Side-chain replacements in a minibinder against a DUF4123 domain-containing protein

The target is a DUF4123 domain-containing protein from Planctomycetota.

Target sequence: MLDEPAFKTLHEVLFRHRRSHVYAVLDGASVPDLVPRLAAGKQANCCLFSGDLSPDLAAAAPYLVQLDPAAALTRALLTEGWRGHWGIYACVDDRVPFMDMRRHFRRFLMVRSPEGESVYFRFYDPRVFRVYLPTCNEKEMEHVYGPVKFFGLEDADGSVLRVWKHTLSPRVEKIPLGAGVGAGR

Starting binder sequence: MLFVIKSDDEILVMILLYKVFAFGDDKDPESTLKEAKEILKKQGVSDEEIKKVMEELEKILKKQ

In silico complex, binder last:
Amino acid sequence: MLDEPAFKTLHEVLFRHRRSHVYAVLDGASVPDLVPRLAAGKQANCCLFSGDLSPDLAAAAPYLVQLDPAAALTRALLTEGWRGHWGIYACVDDRVPFMDMRRHFRRFLMVRSPEGESVYFRFYDPRVFRVYLPTCNEKEMEHVYGPVKFFGLEDADGSVLRVWKHTLSPRVEKIPLGAGVGAGR
Amino acid sequence: MLFVIKSDDEILVMILLYKVFAFGDDKDPESTLKEAKEILKKQGVSDEEIKKVMEELEKILKKQ
Repeated sequence: MLDEPAFKTLHEVLFRHRRSHVYAVLDGASVPDLVPRLAAGKQANCCLFSGDLSPDLAAAAPYLVQLDPAAALTRALLTEGWRGHWGIYACVDDRVPFMDMRRHFRRFLMVRSPEGESVYFRFYDPRVFRVYLPTCNEKEMEHVYGPVKFFGLEDADGSVLRVWKHTLSPRVEKIPLGAGVGAGR
Repeated sequence: MLFVIKSDDEILVMILLYKVFAFGDDKDPESTLKEAKEILKKQGVSDEEIKKVMEELEKILKKQ
């Protein structure tokens, strides 16, 4: 759990950008009571899985949330959830509609094997995404960024990674949040 | 697949599988394996670990 100075630093890393919205893609399997938390808040949100889901699957699904920088949910994510692999963050121009962001993230959520089997890509797990982004070539960068200005996510040591789109490979900025954040990967 | 991730090698295998299925050339699995090997080299993976990962990927791709 981050202390107040670390929270303020992380909050500024994500939210101090003009004409932007910050989205989270949250892993229901990691966030305790994610669906109730979203229902109690006022943030635009949707499940990224399609169709009618069982309650158990819906509880563990990935959710797209347009964050309010002042909301209780945002504080919980950046304090209670930090280093808990709750999700990833995306900073996007505020003129991009919520439904465009839903469409964007759904583009790489699932692929089919040559045998026709559906395989989910857990991009919203920061343990996966922080490894994935540095491997991207130019075509893969265009695909994963789309309208996103930068991604924000936790590193294993509790630092925040801010990852910008760049010509040849993503440009990674590692911003420490302070000593003694606790154990994590 | 919604499983718990246990190691960096497992994460790399998952990422390489995603790239193969999302961006790979169905007609030439050897080209796909070559691209996967280059990713491992660029990530600084040791030659010994590269050999292990490539053997696992080859088994998965030839199962088709």

All structures and binding outcomes here are computed predictions, not measurements.

Design 1 makes two replacements in the binder's first helix, p.Tyr18Asp/p.Phe21His. Tyr18 rests against target Val111, Phe121 and Tyr132, and Phe21 against target Val111, Ser113 and Pro114. With both introduced, the predicted verdict is severe impairment relative to the starting binder, our baseline. The variant cannot be placed reliably on the target. Putting charged or polar groups against a largely hydrophobic patch is probably costly, though the two effects cannot be separated.

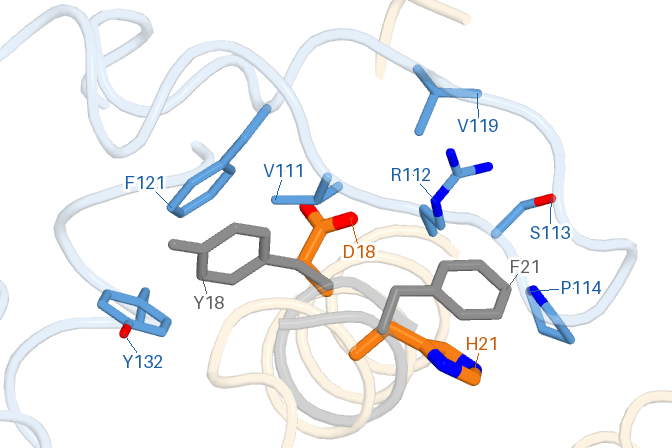
The p.Tyr18Asp/p.Phe21His sites, with old side chains in gray, new ones in orange, and target residues including Val111, Pro114, Phe121 and Tyr132 in blue. Each close-up shows one of several predicted models, with close polar atoms joined by dashes; the text goes by what most predictions agree on, which may be fewer bonds.

Design 2, p.Tyr18Met, changes only the tyrosine facing target Val111, Phe121 and Tyr132. The model suggests that this hinders recognition, and again no dependable pose emerges. Methionine is hydrophobic but flexible, so the site may need the shape of an aromatic ring as well.

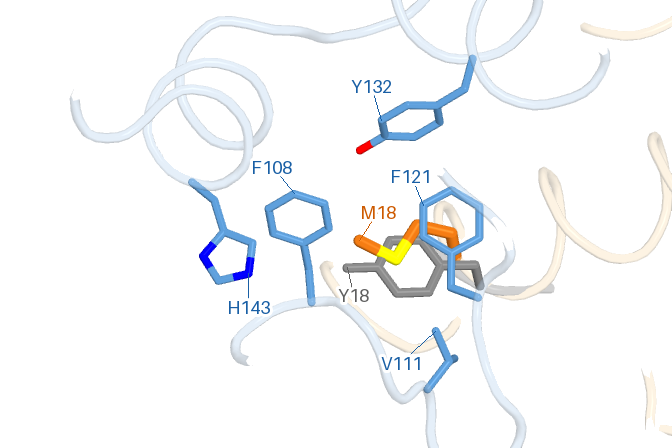
The p.Tyr18Met site with target Val111, Phe121 and Tyr132.

Design 3, p.Gln43Val, replaces a second-helix glutamine lying against target Thr135. This form is predicted to grip the target more tightly and becomes the baseline. Val43 only grazes Thr135, but binder Ile11 and Ile15 now reach target Val128, and binder Met14 reaches target Arg122, while binder Leu12 eases off target Val131. The benefit may be indirect, through a shift in how the first helix sits.

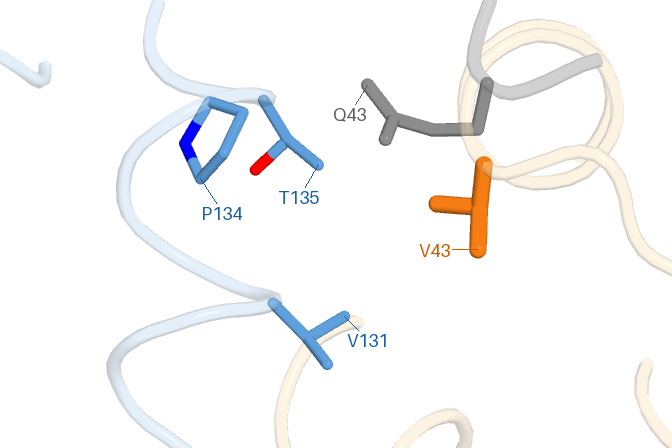
The p.Gln43Val site with target Val131, Pro134 and Thr135.

Design 4 is p.Met1Val/p.Leu2Met/p.Lys19Arg. At the binder's N-terminus, Met1 and Leu2 brush target Tyr120 and Arg122, respectively. Lys19, in the first helix, lies along target Tyr132 and Glu140, hydrogen-bonds to the side chain and backbone of Thr135, and forms a salt bridge with Glu140. The prediction is a much poorer binder than the baseline. Val1 has no stable partner, and Met2 meets target Phe49. Arg19 keeps the salt bridge and side-chain hydrogen bond but loses the packing and backbone bond. Its broader tip may fit badly, although the other replacements could contribute.

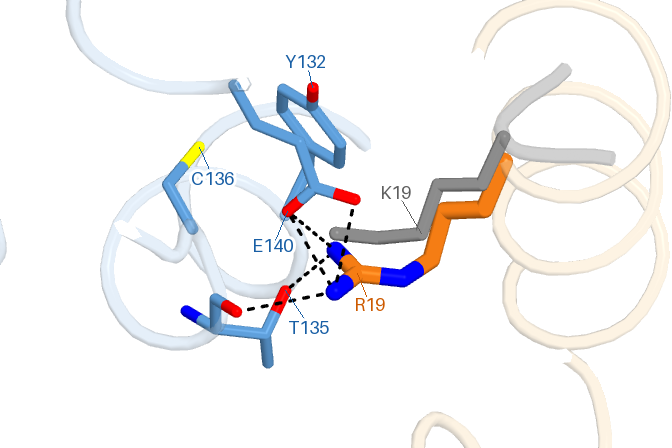
The p.Lys19Arg site with target Tyr132, Thr135 and Glu140.

Design 5, p.Phe21Tyr, adds a hydroxyl to the ring covering target Val111, Ser113, Pro114 and Val119. This variant is expected to bind about as well, so the baseline stays. Tyr21 keeps the same partners, and binder Leu2 picks up target Phe49. The ring seems to do the work, with little help from the hydroxyl.

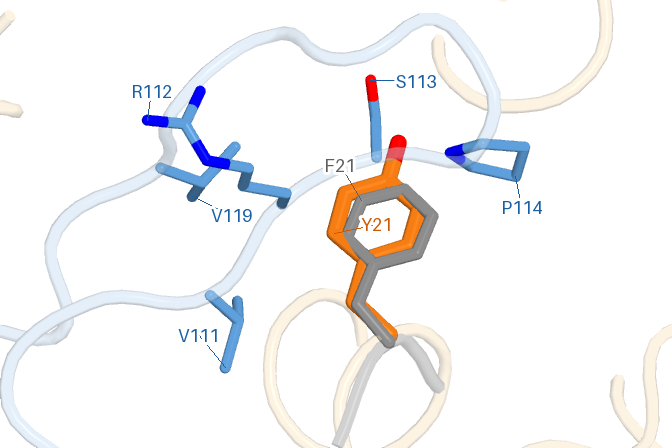
The p.Phe21Tyr site with target Val111, Ser113, Pro114 and Val119.

Design 6 is p.Ile11Thr/p.Ile39Thr. Ile11, in the first helix, touches target Arg127, Val128 and Val131, while Ile39, in the second, touches target Thr135. The computed verdict is improvement, and both replacements enter the baseline. Thr11 retains only Val128, and Thr39 stays on Thr135. Binder Lys42 gains a hydrogen bond to the backbone of target Cys136, and binder Val43 settles onto target Pro134 and Thr135. Meanwhile, binder Met14 and Ile15 release target Arg122 and Val128, respectively. The smaller side chains may together let the second helix approach more closely.

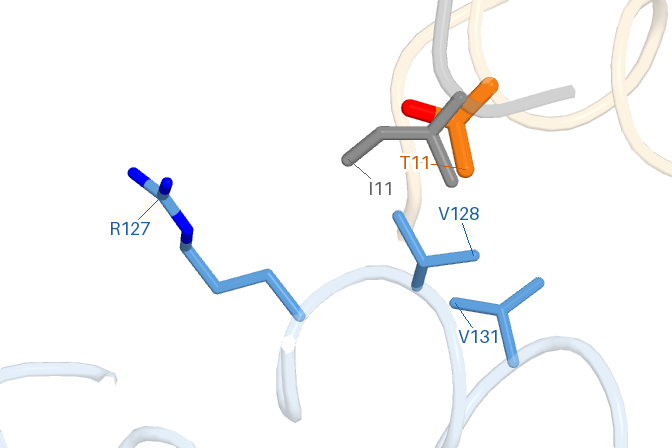
The p.Ile11Thr site with target Arg127, Val128 and Val131.

Design 7 is p.Ser7Thr/p.Phe23Ala/p.Gln64Leu. Ser7, in a loop, touches target Val131; Phe23, in the first helix, leans on target Glu140 and His143; and terminal Gln64 skims target Ser113 and Glu115. Modelling suggests weaker recognition. Thr7 keeps its partner and Leu64 lies against Glu115, but Ala23 makes no lasting contact. Binder Asp26 gains a salt bridge with target Lys139, while binder Lys42 and Val43 let go of target Cys136 and Thr135. Losing the Phe23 ring is a plausible cause, though it is not tested alone.

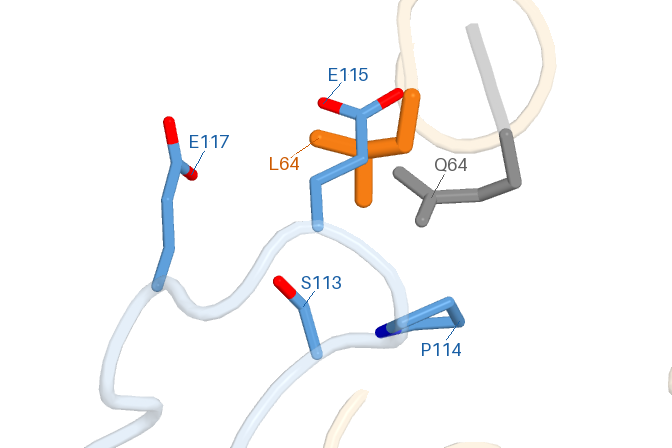
The p.Gln64Leu site with target Ser113, Pro114 and Glu115.

Design 8 is p.Lys19Trp/p.Phe23Tyr/p.Gln64Met. Lys19 engages target Tyr132, Thr135 and Glu140, Phe23 meets target Glu140 and His143, and Gln64 lightly touches target Ser113 and Glu115. This form is predicted to grip far less tightly, and its placement is too uncertain to assign contacts. Tryptophan is bulky and cannot form lysine's salt bridge, which makes it the leading suspect.

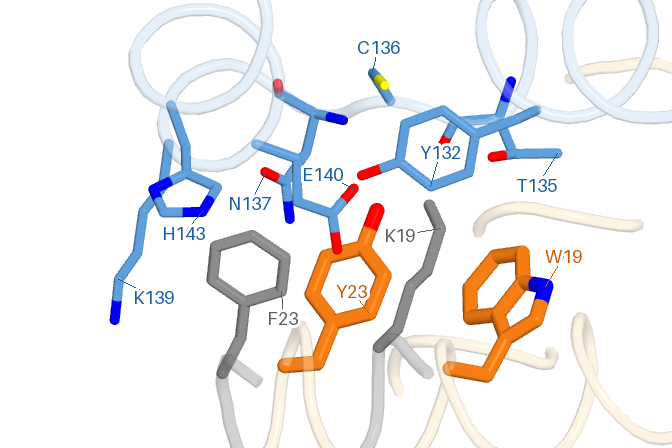
The p.Lys19Trp/p.Phe23Tyr sites, with the variant laid onto the earlier design's pose, beside target Tyr132, Thr135, Glu140 and His143.

Design 9 is p.Lys19Arg/p.Phe21Gln/p.Lys63Arg. It alters the lysine bonded to target Thr135 and Glu140, the ring over target Val111, Ser113, Pro114 and Val119, and a third-helix lysine that just reaches target Glu115. The result is predicted to be a far poorer binder than the baseline, with no trustworthy pose. Arg19 also appears in design 4, which strengthens the suspicion against it, but removing the Phe21 ring could matter as much.

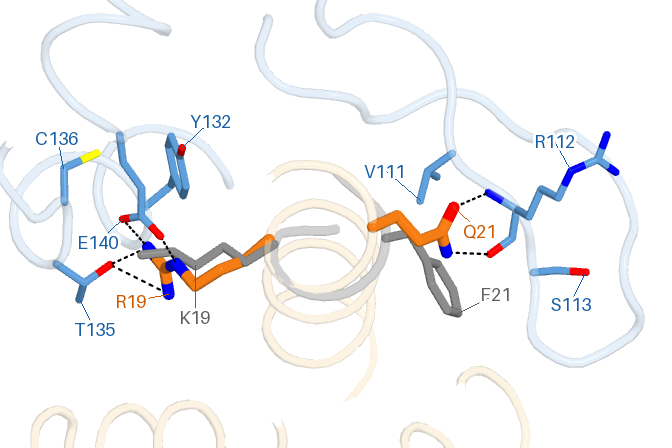
The p.Lys19Arg/p.Phe21Gln sites with target Val111, Ser113, Thr135 and Glu140.

Design 10 is p.Ile5Phe/p.Met14Tyr/p.Lys42Arg. Loop residue Ile5 touches target Val131 and Pro134, first-helix Met14 has no stable partner, and second-helix Lys42 bonds to the backbone of target Cys136. This variant is expected to bind better and becomes the baseline. Phe5 keeps the same partners, Arg42 bonds instead to the backbone of target Thr135, binder Ile15 gains Thr135, and binder Val43 loses target Pro134. Tyr14 nestles against target Phe121 and Val128 and hydrogen-bonds to the backbone of target Tyr120 and Arg122. A ring tipped with a hydroxyl suits that mixed surface and may explain the gain, although no design isolates it.

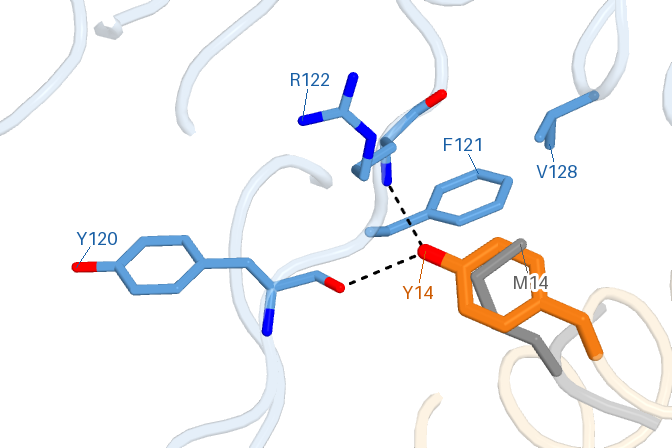
The p.Met14Tyr site with target Tyr120, Phe121, Arg122 and Val128.

Design 11 is p.Ile15Val/p.Thr39Phe. First-helix Ile15 sits against target Val131, Tyr132 and Thr135, and binder Thr39 also touches Thr135. The predicted verdict is a large impairment. Val15 no longer reaches Thr135, whereas Phe39 still does. Binder Phe5, Ser7 and Arg42 lose their respective contacts with target Pro134, Val131 and Thr135, while binder Ile60 gains target Pro114. The large ring at position 39 may wedge this part of the interface apart.

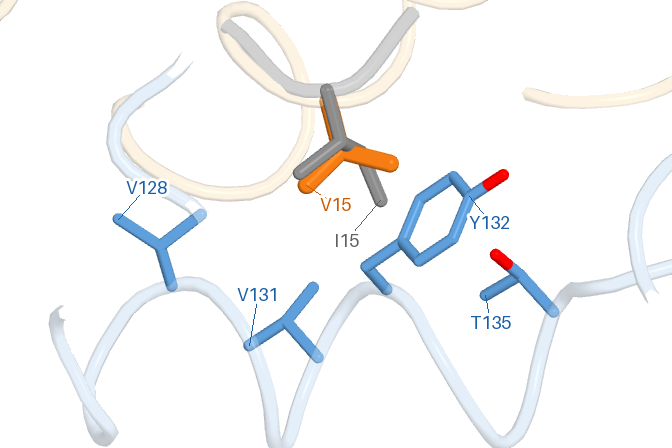
The p.Ile15Val site with target Val131, Tyr132 and Thr135.

Design 12, p.Ile15Val/p.Asp28Thr, shortens the same isoleucine and replaces a loop aspartate with no regular target contact. The model suggests that recognition is essentially unaffected, and the baseline stays. Val15 again loses target Thr135, and Thr28 remains unengaged. Binder Lys19 adds packing against Thr135, and binder Gln64 against target Pro114. Valine thus seems tolerable, which points to Phe39 as the problem in design 11.

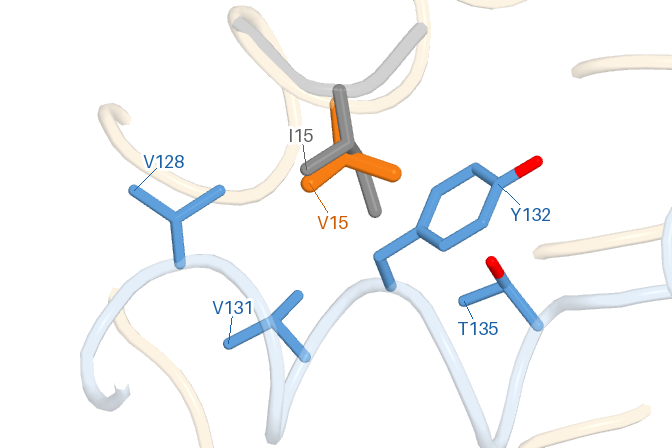
The p.Ile15Val site with target Val128, Val131, Tyr132 and Thr135.

Design 13, p.Leu12Tyr, enlarges a first-helix residue in glancing contact with target Val131. Predicted binding is on par with the baseline, so the replacement is not kept. Tyr12 rests on Val131, but binder Ser7 loses that contact and binder Phe5 trades target Pro134 for Val128. The gains and losses may cancel.

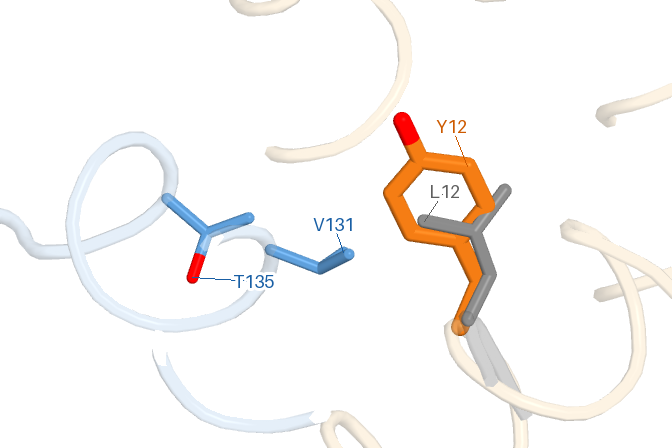
The p.Leu12Tyr site with target Val131 and Thr135.

Design 14, p.Asp25Pro/p.Lys27Leu/p.Asp28Thr, changes residues in the loop after the first helix, none of which steadily touches the target. This variant is expected to bind much worse. The new residues find no partners either, and the loss of contact between binder Ile15 and target Thr135 hardly explains the drop. Since Thr28 is tolerated in design 12, Pro25 or Leu27 may be disturbing the loop's shape.

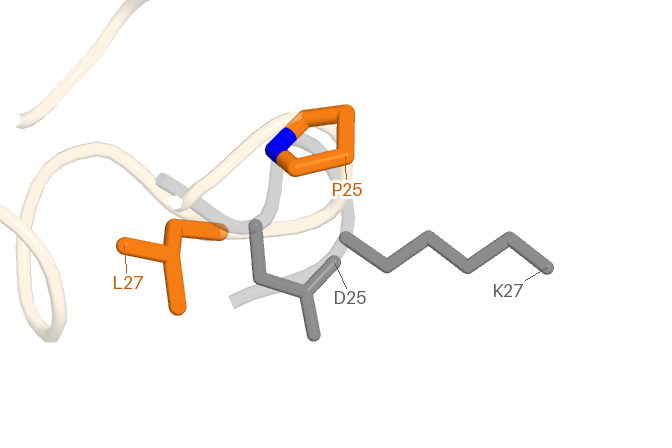
The p.Asp25Pro/p.Lys27Leu sites, with the old binder laid onto the new pose and no target residue near enough to draw.

Design 15, p.Ala22Val, enlarges a first-helix alanine that only just meets target Val111. This form is predicted to hold the target far less tightly. Val22 does make fuller contact with Val111, so the contacts alone give no explanation. A beta-branched side chain may crowd the site or destabilize the helix.

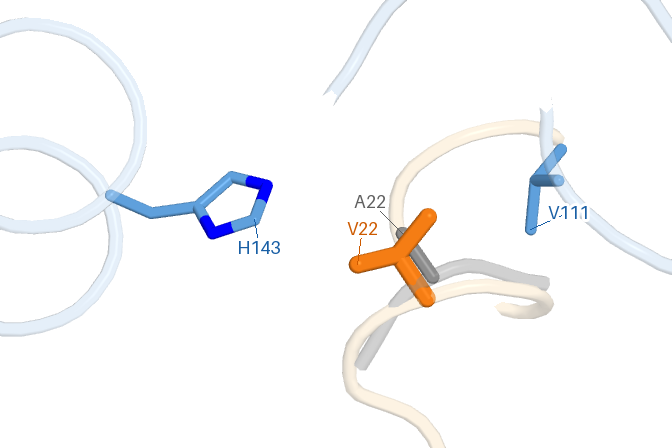
The p.Ala22Val site with target Val111 and His143.

The best overall is design 10, which carries p.Ile5Phe/p.Ile11Thr/p.Met14Tyr/p.Ile39Thr/p.Lys42Arg/p.Gln43Val and is predicted to bind far better than the starting binder.

Final binder sequence: MLFVFKSDDETLVYILLYKVFAFGDDKDPESTLKEAKETLKRVGVSDEEIKKVMEELEKILKKQ

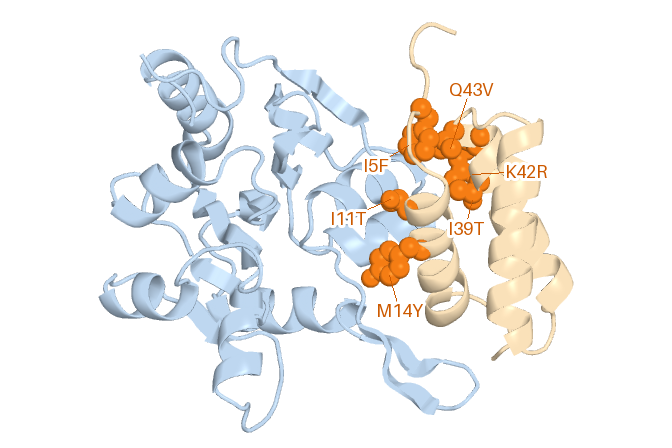
The whole final complex, with the target in pale blue, the binder in pale orange, and side chains that differ from the start as orange spheres.

The predictions favor a binder whose first helix presents aromatic rings: Tyr18 against target Val111, Phe121 and Tyr132, phenylalanine or tyrosine at 21 beside target Pro114, and probably Phe23 against target Glu140 and His143. They also favor Tyr14 reaching the backbone of target Tyr120 and Arg122, and Lys19 linking target Thr135 and Glu140, although both inferences rest on combined replacements.

Around target Val131, Pro134 and Thr135, the favored binder has a hydrophobic residue at 5, isoleucine or valine at 15, compact side chains at 11, 39 and 43, and a long hydrogen-bond donor at 42. The predictions argue against methionine at binder position 18 and valine at 22. Less directly, they discourage removing the other interface rings, replacing Lys19 even with arginine, putting a large ring at 39, and bringing proline and leucine into the loop at 25 and 27.